The target is a LytR C-terminal domain-containing protein from Ignavibacteria, possibly just one domain of it. Its binding site is a patch of isoleucine-rich strands, bordered by polar and charged residues.

Target sequence: MSYNLYSKLLPFNSGNKEIISTNSPTTKIQVEVLNGCGVSGIANRLTDFLREKSFDVVNMGNYRSFEIDNSIVIDRSGKLIYAQVIADSIGLNRSNIIQQINKEYLLDVTIILGNDYSQLVPLKKRS

Starting 91-residue minibinder: DEEREEFREAYLKFKEEYKDLLEKPKSELSEEDQEEIFEGAFEFLYEYIPGSNKSIREVRLGLMVDILIEAIDEDMPPEELLDKLEKLMNQ

Predicted starting complex, target first:
Amino acid sequence: MSYNLYSKLLPFNSGNKEIISTNSPTTKIQVEVLNGCGVSGIANRLTDFLREKSFDVVNMGNYRSFEIDNSIVIDRSGKLIYAQVIADSIGLNRSNIIQQINKEYLLDVTIILGNDYSQLVPLKKRS
Amino acid sequence: DEEREEFREAYLKFKEEYKDLLEKPKSELSEEDQEEIFEGAFEFLYEYIPGSNKSIREVRLGLMVDILIEAIDEDMPPEELLDKLEKLMNQ
């Protein structure tokens, strides 16, 4: 059921849908924030900072482990520069970037917050 | 090449050892079943994890386990699985 005649008709009947190309070059990096340290509310705090910087946080949740010592950034889209921008913005060393491309949810970057979260610029209490 | 054949053999042994659990639909796996599969996959993949940083290794391993589970669930050909894992391992 994923594709049907309705999806074909929309570009035909509406120039607004055809203008998707004017909306498609979004400059917002799409981010997922995962809590890897078990500190309540820490993913929400990072999310607030990221949204203030015009990043698009599309998902928040818990990582499968709360024992991550060092925060990690994962490049999901293959646009390594996006992961580097995120790491720089939160004060994380670029050596903590892993590439694992997964385009299932149009996600650019996953952040896993570790026990070093208090060393990250936005989470030092008053970023 | 020799490492790819060794990996393929280990993968097939893992699938055979956990066959009963892996043939269950995901909706029928108990939390204990899922932990058993994860621990088995973790131990199987542990020796192939590159990286000096403990947290990077742990996250990379978790990603490899996710790929492995997805591959089994989708009945992915072993060569396709190996290609995906090698991309992650060779960073």

All structures and binding outcomes here are predictions, with no experiments behind them. The binder meets the site mainly through its third helix. Each design makes one or two swaps in the parent sequence, the best so far.

## Design 1: F38Y

Binder Phe38 rests against target Arg64. Would F38Y be a step backward? No, in the prediction it is more like standing still. Tyrosine keeps the same contact, and the parent sequence stays.

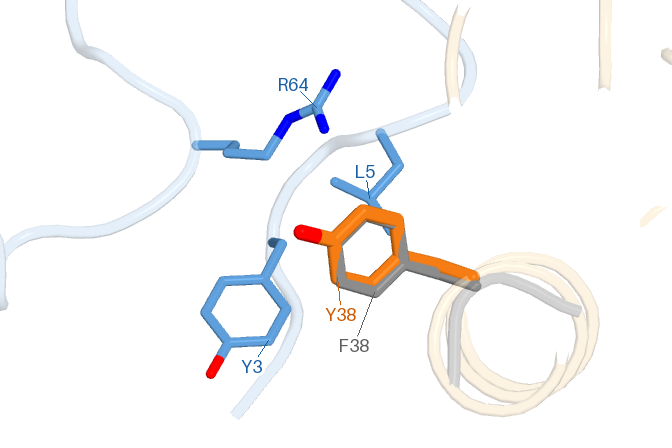
F38Y near target Tyr3, Leu5 and Arg64, with the old side chain gray, the new one orange and the target blue. Here and below, any dashes link polar atoms that lie close in one sampled model; the text goes by what most predictions agree on, which may be fewer bonds.

## Design 2: F42E+R60M

Binder Phe42 has no steady target contact, and Arg60 grazes target Ile98. Would dropping F42E+R60M mean missing a better binder? Yes, predicted binding is far better, and both swaps carry forward. Met60 packs against Ile98, while Glu42 finds no partner. Methionine plausibly suits this greasy surface better than arginine, though neither swap is tested alone.

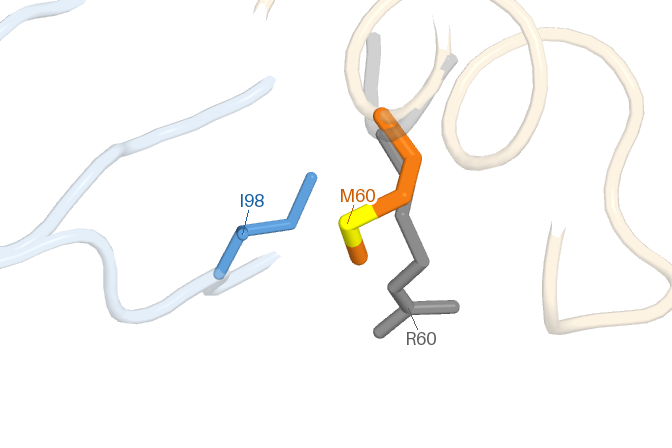
R60M beside target Ile98.

## Design 3: E42R+M60R

Binder Glu42 is free of the target, while Met60 covers target Ile98. How does E42R+M60R compare with the parent sequence? It probably underperforms. Arg60 still reaches Ile98, but the pose shifts and Arg42 sits near target Arg64. Charge repulsion and the lost methionine may both matter.

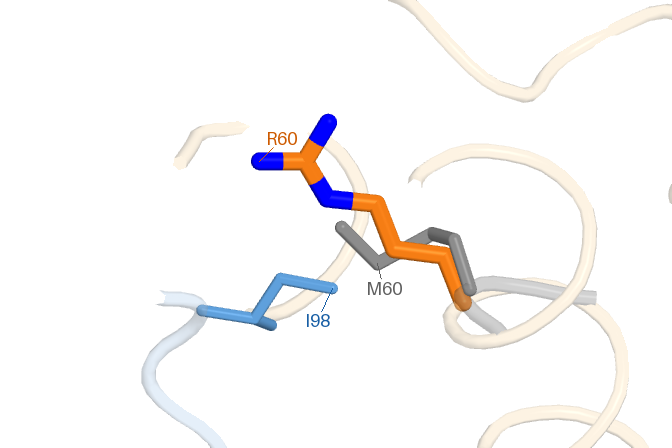
M60R beside target Ile98.

## Design 4: E31L+V59I

Binder Glu31 has no steady partner; Val59 nestles among target Ile72, Ile74, Ile98 and Ile112. Would E31L+V59I be a setback? Yes, predicted binding worsens. Leu31 brushes target Asn4, and Ile59 trades Ile74 for target Tyr63 and Ile68. The extra bulk may fit poorly, although Leu31 could share the blame.

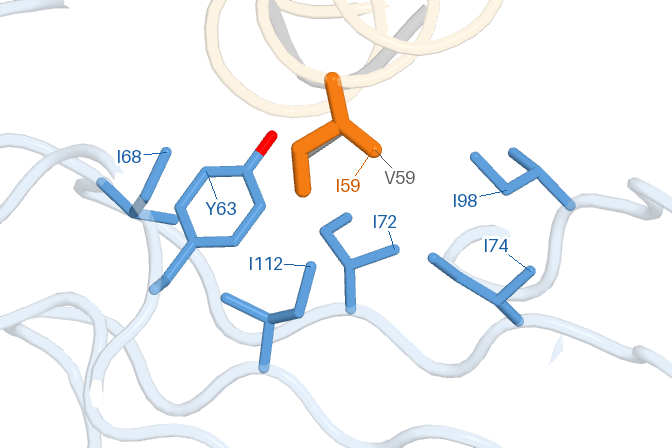
V59I among target Tyr63, Ile68, Ile72, Ile74, Ile98 and Ile112.

## Design 5: E58N+D66S

Binder Glu58 hydrogen-bonds to target Ser65, and Asp66 forms a salt bridge with target Arg64. Would skipping E58N+D66S cost us a better binder? No, modelled binding declines. Asn58 hydrogen-bonds to Arg64 and Ser66 to the backbone of target Leu9, but these neutral groups may be poor substitutes for acids near an arginine.

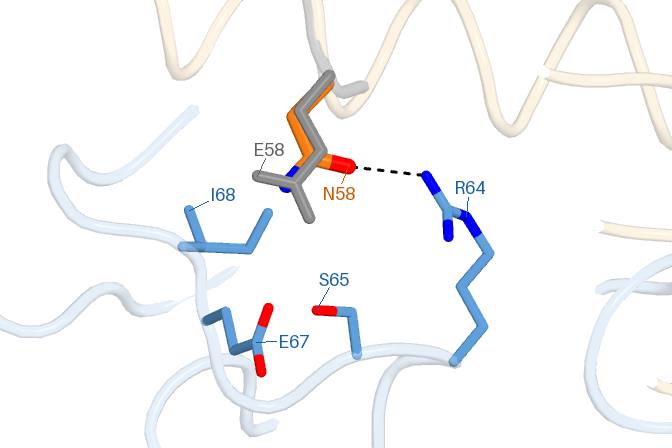
E58N beside target Arg64, Ser65 and Ile68.

## Design 6: P50S

Binder Pro50 lies in a loop, without steady target contact. How does P50S measure up? It probably outperforms the parent sequence, and is kept. Ser50 has no partner either, so contacts don't explain the gain. A more flexible loop might help the third helix settle.

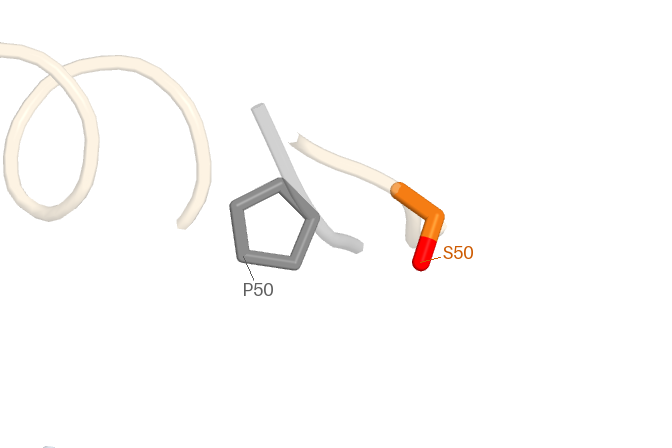
P50S, with no target residue close enough to draw.

## Design 7: I56M+Q91V

Binder Ile56 leans on target Ile98, and Gln91 skims target Gln99. Would I56M+Q91V be a step backward? Yes, predicted binding falls sharply. Met56 adds target Ile72 and Asn96, and Val91 packs against Gln99, but binder Lys54 loses its salt bridge to target Asp69. The extra packing apparently cannot compensate.

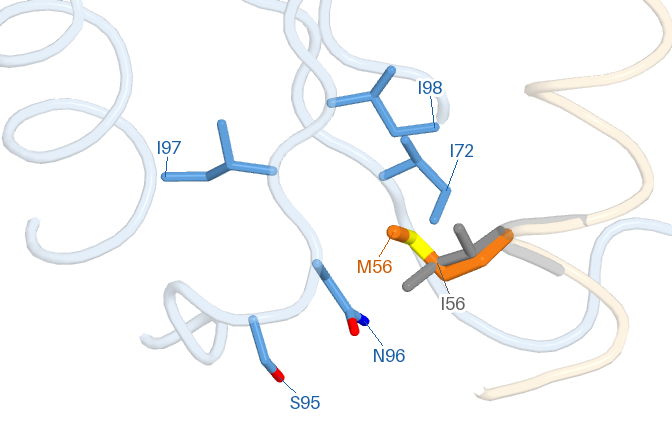
I56M near target Ile72, Asn96 and Ile98.

## Design 8: D66L

Binder Asp66 pairs with target Arg64. Would passing over D66L mean missing an improvement? No, expected binding is far worse, and the binder cannot be placed with confidence. Leucine cannot form the salt bridge, a likely reason that also fits the earlier decline involving Ser66.

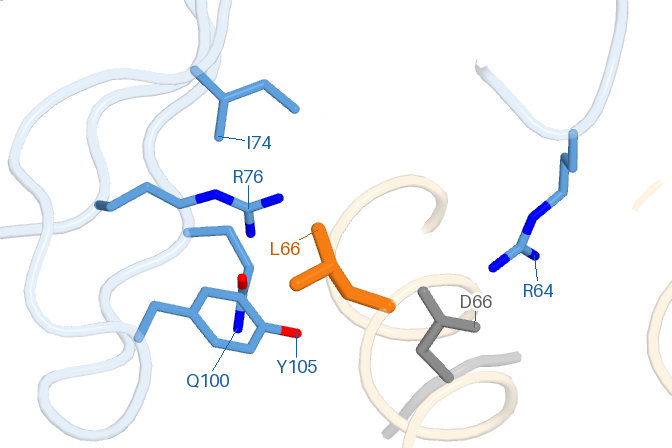
D66L overlaid on the parent's pose, near target Arg64, Ile74 and Arg76.

## Design 9: I56M

Binder Ile56 contacts target Ile98. How does I56M fare alone? It probably matches the parent sequence, which stays. Met56 again adds target Ile72 and Asn96, to no clear benefit. That points to Q91V, alone or in combination, as the trouble in design 7.

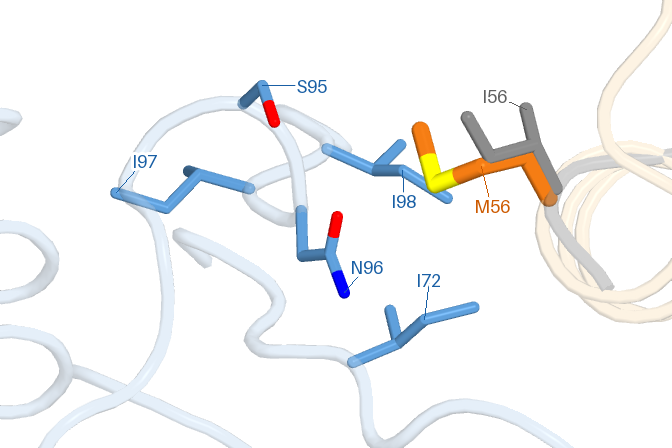
I56M beside target Ile72, Asn96 and Ile98.

## Design 10: S55N

Binder Ser55 hydrogen-bonds to the backbone of target Asp69 and Asn70. Would S55N set the binder back? Yes, by a large predicted margin. Asn55 keeps those bonds, but binder Lys54 loses Asp69 and binder Val59 loses target Ile98. The larger side chain seems to disturb its neighbors' fit.

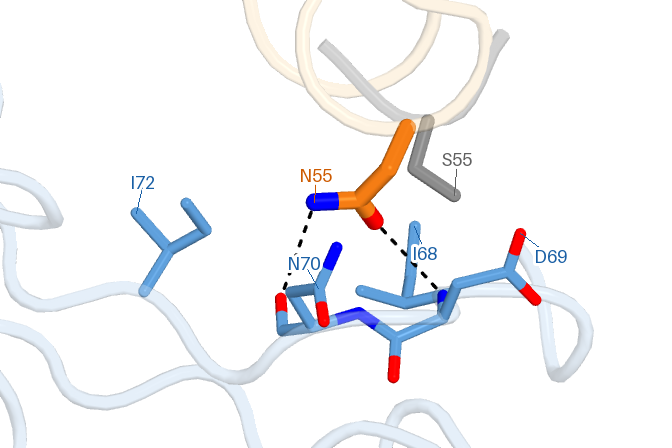
S55N near target Asp69, Asn70 and Ile72.

## Design 11: V59F

Binder Val59 now sits against target Ile72, Ile98 and Ile112. Would discarding V59F throw away a better binder? No, computed binding drops steeply. Phe59 touches more residues, but the pose shifts and binder Leu63 loses target Ile74. As Ile59 hinted, this spot seems sized for valine.

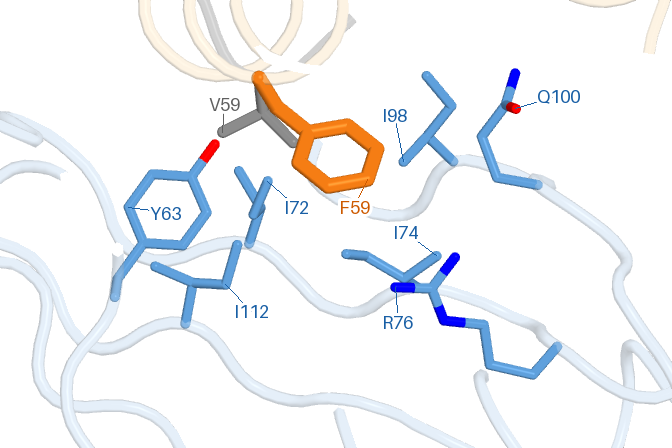
V59F among target Tyr63, Ile72, Ile74, Ile98 and Ile112.

## Design 12: L88A

Binder Leu88, in the fourth helix, packs against target Gln100. How does L88A compare? It probably underperforms by a wide margin. Alanine hardly reaches Gln100 and the binder moves, suggesting that leucine's bulk braces the interface.

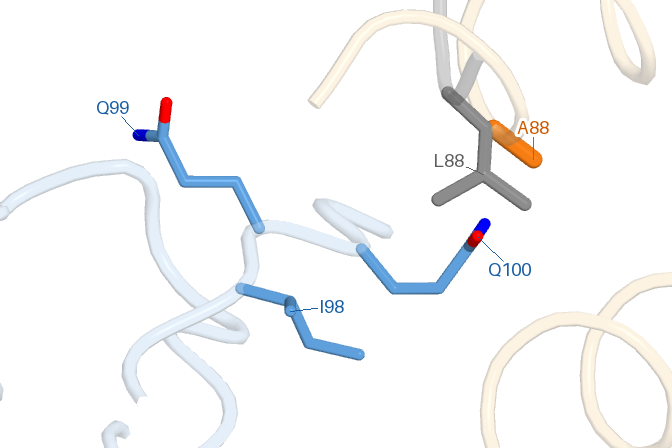
L88A beside target Ile98, Gln99 and Gln100.

## Design 13: S55E

Binder Ser55 holds the backbone of target Asp69 and Asn70. Would S55E be a step backward? Yes, a large one in the prediction. Glu55 only brushes Asn70, and both hydrogen bonds vanish along with binder Lys54's salt bridge. Size again seems the problem, perhaps compounded by repulsion from Asp69.

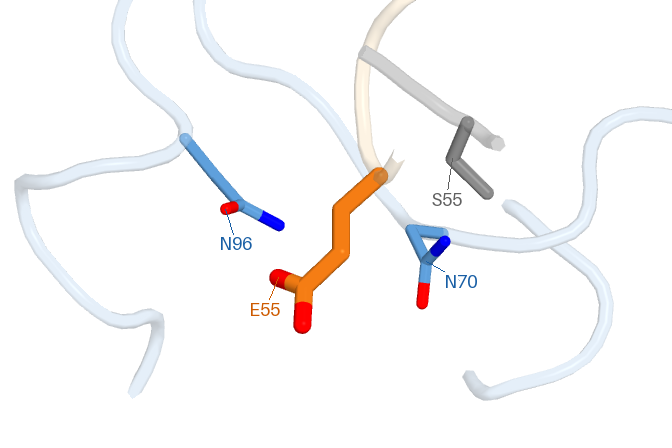
S55E near target Asn70 and Asn96.

## Design 14: E58H+G62E

Binder Glu58 hydrogen-bonds to target Ser65, and Gly62's backbone to target Arg64. Would leaving out E58H+G62E forfeit a gain? No, predicted binding declines. Glu62 forms a salt bridge with Arg64 and His58 keeps contact with target Ile68, but losing both hydrogen bonds may outweigh the new charge pair.

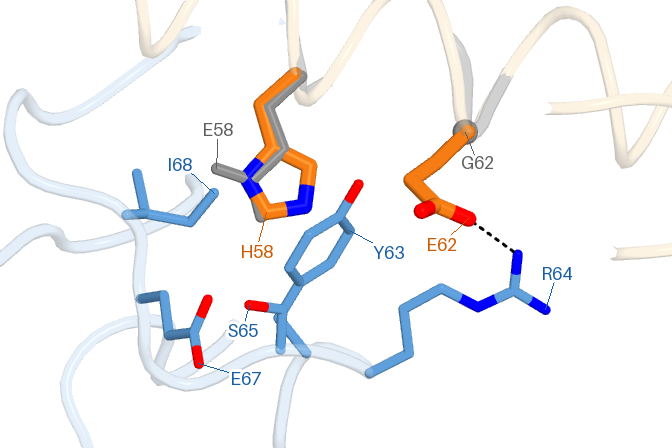
E58H+G62E beside target Arg64, Ser65 and Ile68.

## Design 15: L88K

Binder Leu88 rests on target Gln100. How does L88K stand against the parent sequence? It probably does far worse. No reliable pose emerges, so the reason is uncertain, but a flexible, charged side chain seems unable to replace leucine's hydrophobic bulk.

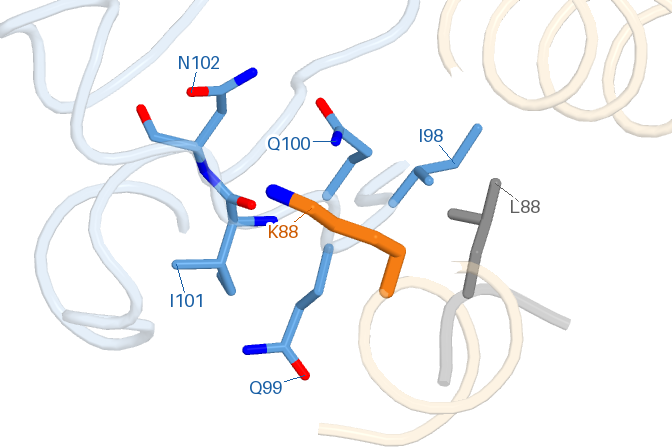
L88K overlaid on the parent's pose, near target Gln99, Gln100 and Asn102.

## Design 16: F38Y+E74K

Binder Phe38 touches target Arg64, while Glu74 has no steady partner. Would F38Y+E74K be a setback? No, it is a predicted step forward, and both swaps are kept. Tyr38 stays on Arg64, and Lys74 forms a salt bridge with target Glu104. Since F38Y alone made little difference in the starting binder, the charge reversal likely supplies the gain.

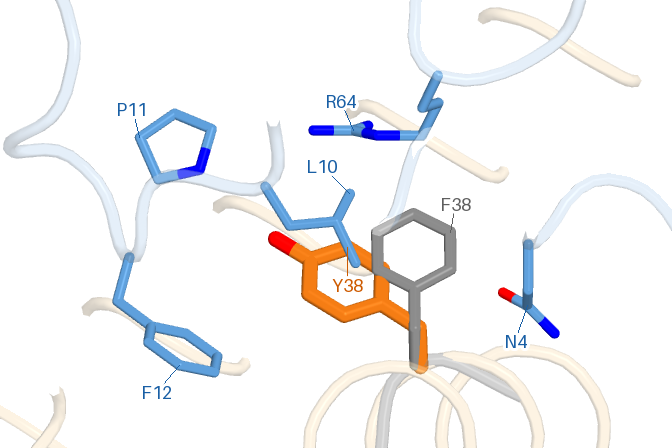
F38Y near target Leu10, Pro11, Phe12 and Arg64.

## Design 17: K54R+I69A

Binder Lys54 pairs with target Asp69; binder Ile69 makes no steady target contact. Would dropping K54R+I69A mean missing a better binder? No, modelled binding weakens. Arg54 keeps the salt bridge, and Ala69 meets target Leu5 in a shifted pose. The contacts offer no clear explanation, and either swap could be responsible.

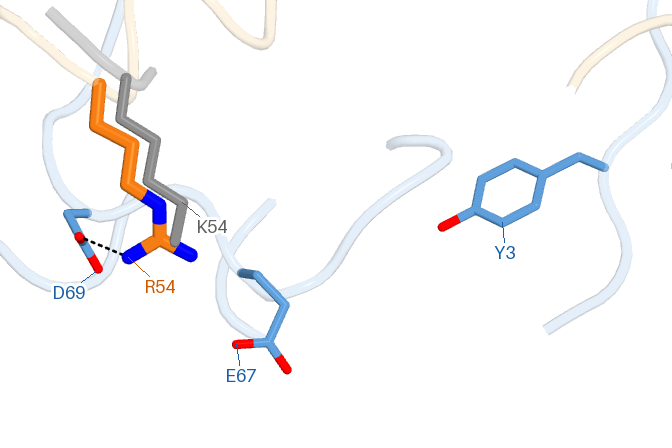
K54R near target Tyr3, Glu67 and Asp69.

## Design 18: I56V+M60N

Binder Ile56 now only grazes the site, while Met60 packs against target Ile98. How does I56V+M60N measure up? It probably falls far below the parent sequence, with no trustworthy pose. Both swaps remove hydrophobic surface near Ile98, a plausible cause, but their effects cannot be separated.

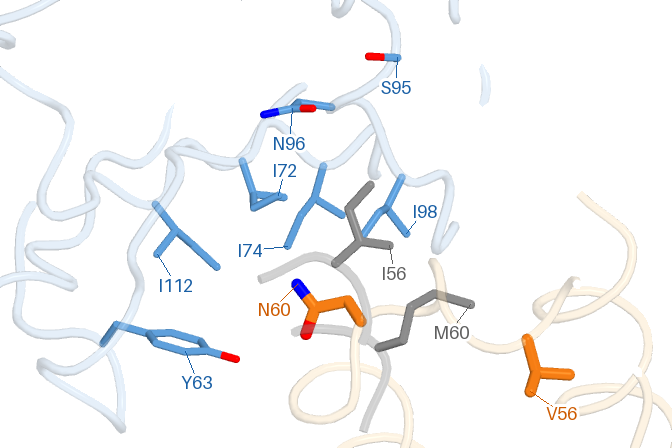
I56V+M60N overlaid on the parent's pose, near target Ile72, Asn96 and Ile98.

## Design 19: E31Y+L88S

Binder Glu31 lacks a steady partner, and Leu88 lies against target Gln100. Would E31Y+L88S be a step backward? Yes, predicted binding is much worse. The pose shifts, with Tyr31 skimming the target's N-terminal end and Ser88 scarcely reaching Gln100. Given the alanine and lysine results, losing leucine is the likelier cause.

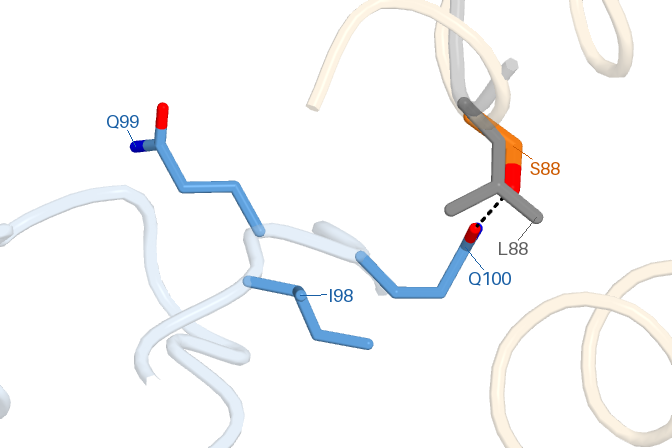
L88S beside target Ile98, Gln99 and Gln100.

## What the target wants

The best binder is design 16, which carries F38Y+F42E+P50S+R60M+E74K. It has a confidently modelled interface and is predicted to bind far better than the start.

Final sequence: DEEREEFREAYLKFKEEYKDLLEKPKSELSEEDQEEIYEGAEEFLYEYISGSNKSIREVMLGLMVDILIEAIDKDMPPEELLDKLEKLMNQ

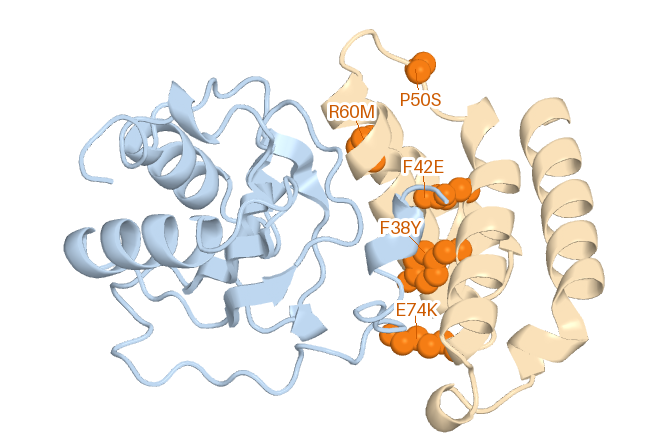
The final complex, with the target pale blue, the binder pale orange and side chains changed from the start as orange spheres.

The predictions favor a closely fitted hydrophobic center. Binder Val59, Met60 and Leu63 cover the target's isoleucines, and Leu88 supports them against target Gln100. Avoid enlarging binder position 59 or making 88 small or charged. Both designs that replace Met60 with something polar also lose ground, though each carries a second swap.

Around that center, the predictions favor matched polar groups on the binder: small Ser55 against the target's loop backbone, Glu58 for target Ser65, Gln91 for the backbone of target Gln99, and Lys54 and Lys74 for target Asp69 and Glu104. Near target Arg64, either phenylalanine or tyrosine serves at binder position 38, while added positive charge looks risky. Binder Asp66 seems worth keeping, although its salt bridge is not among the final contacts, and so does Ser50 in the loop. Above all, avoid extra bulk that gains contacts at one position while displacing those of its neighbors.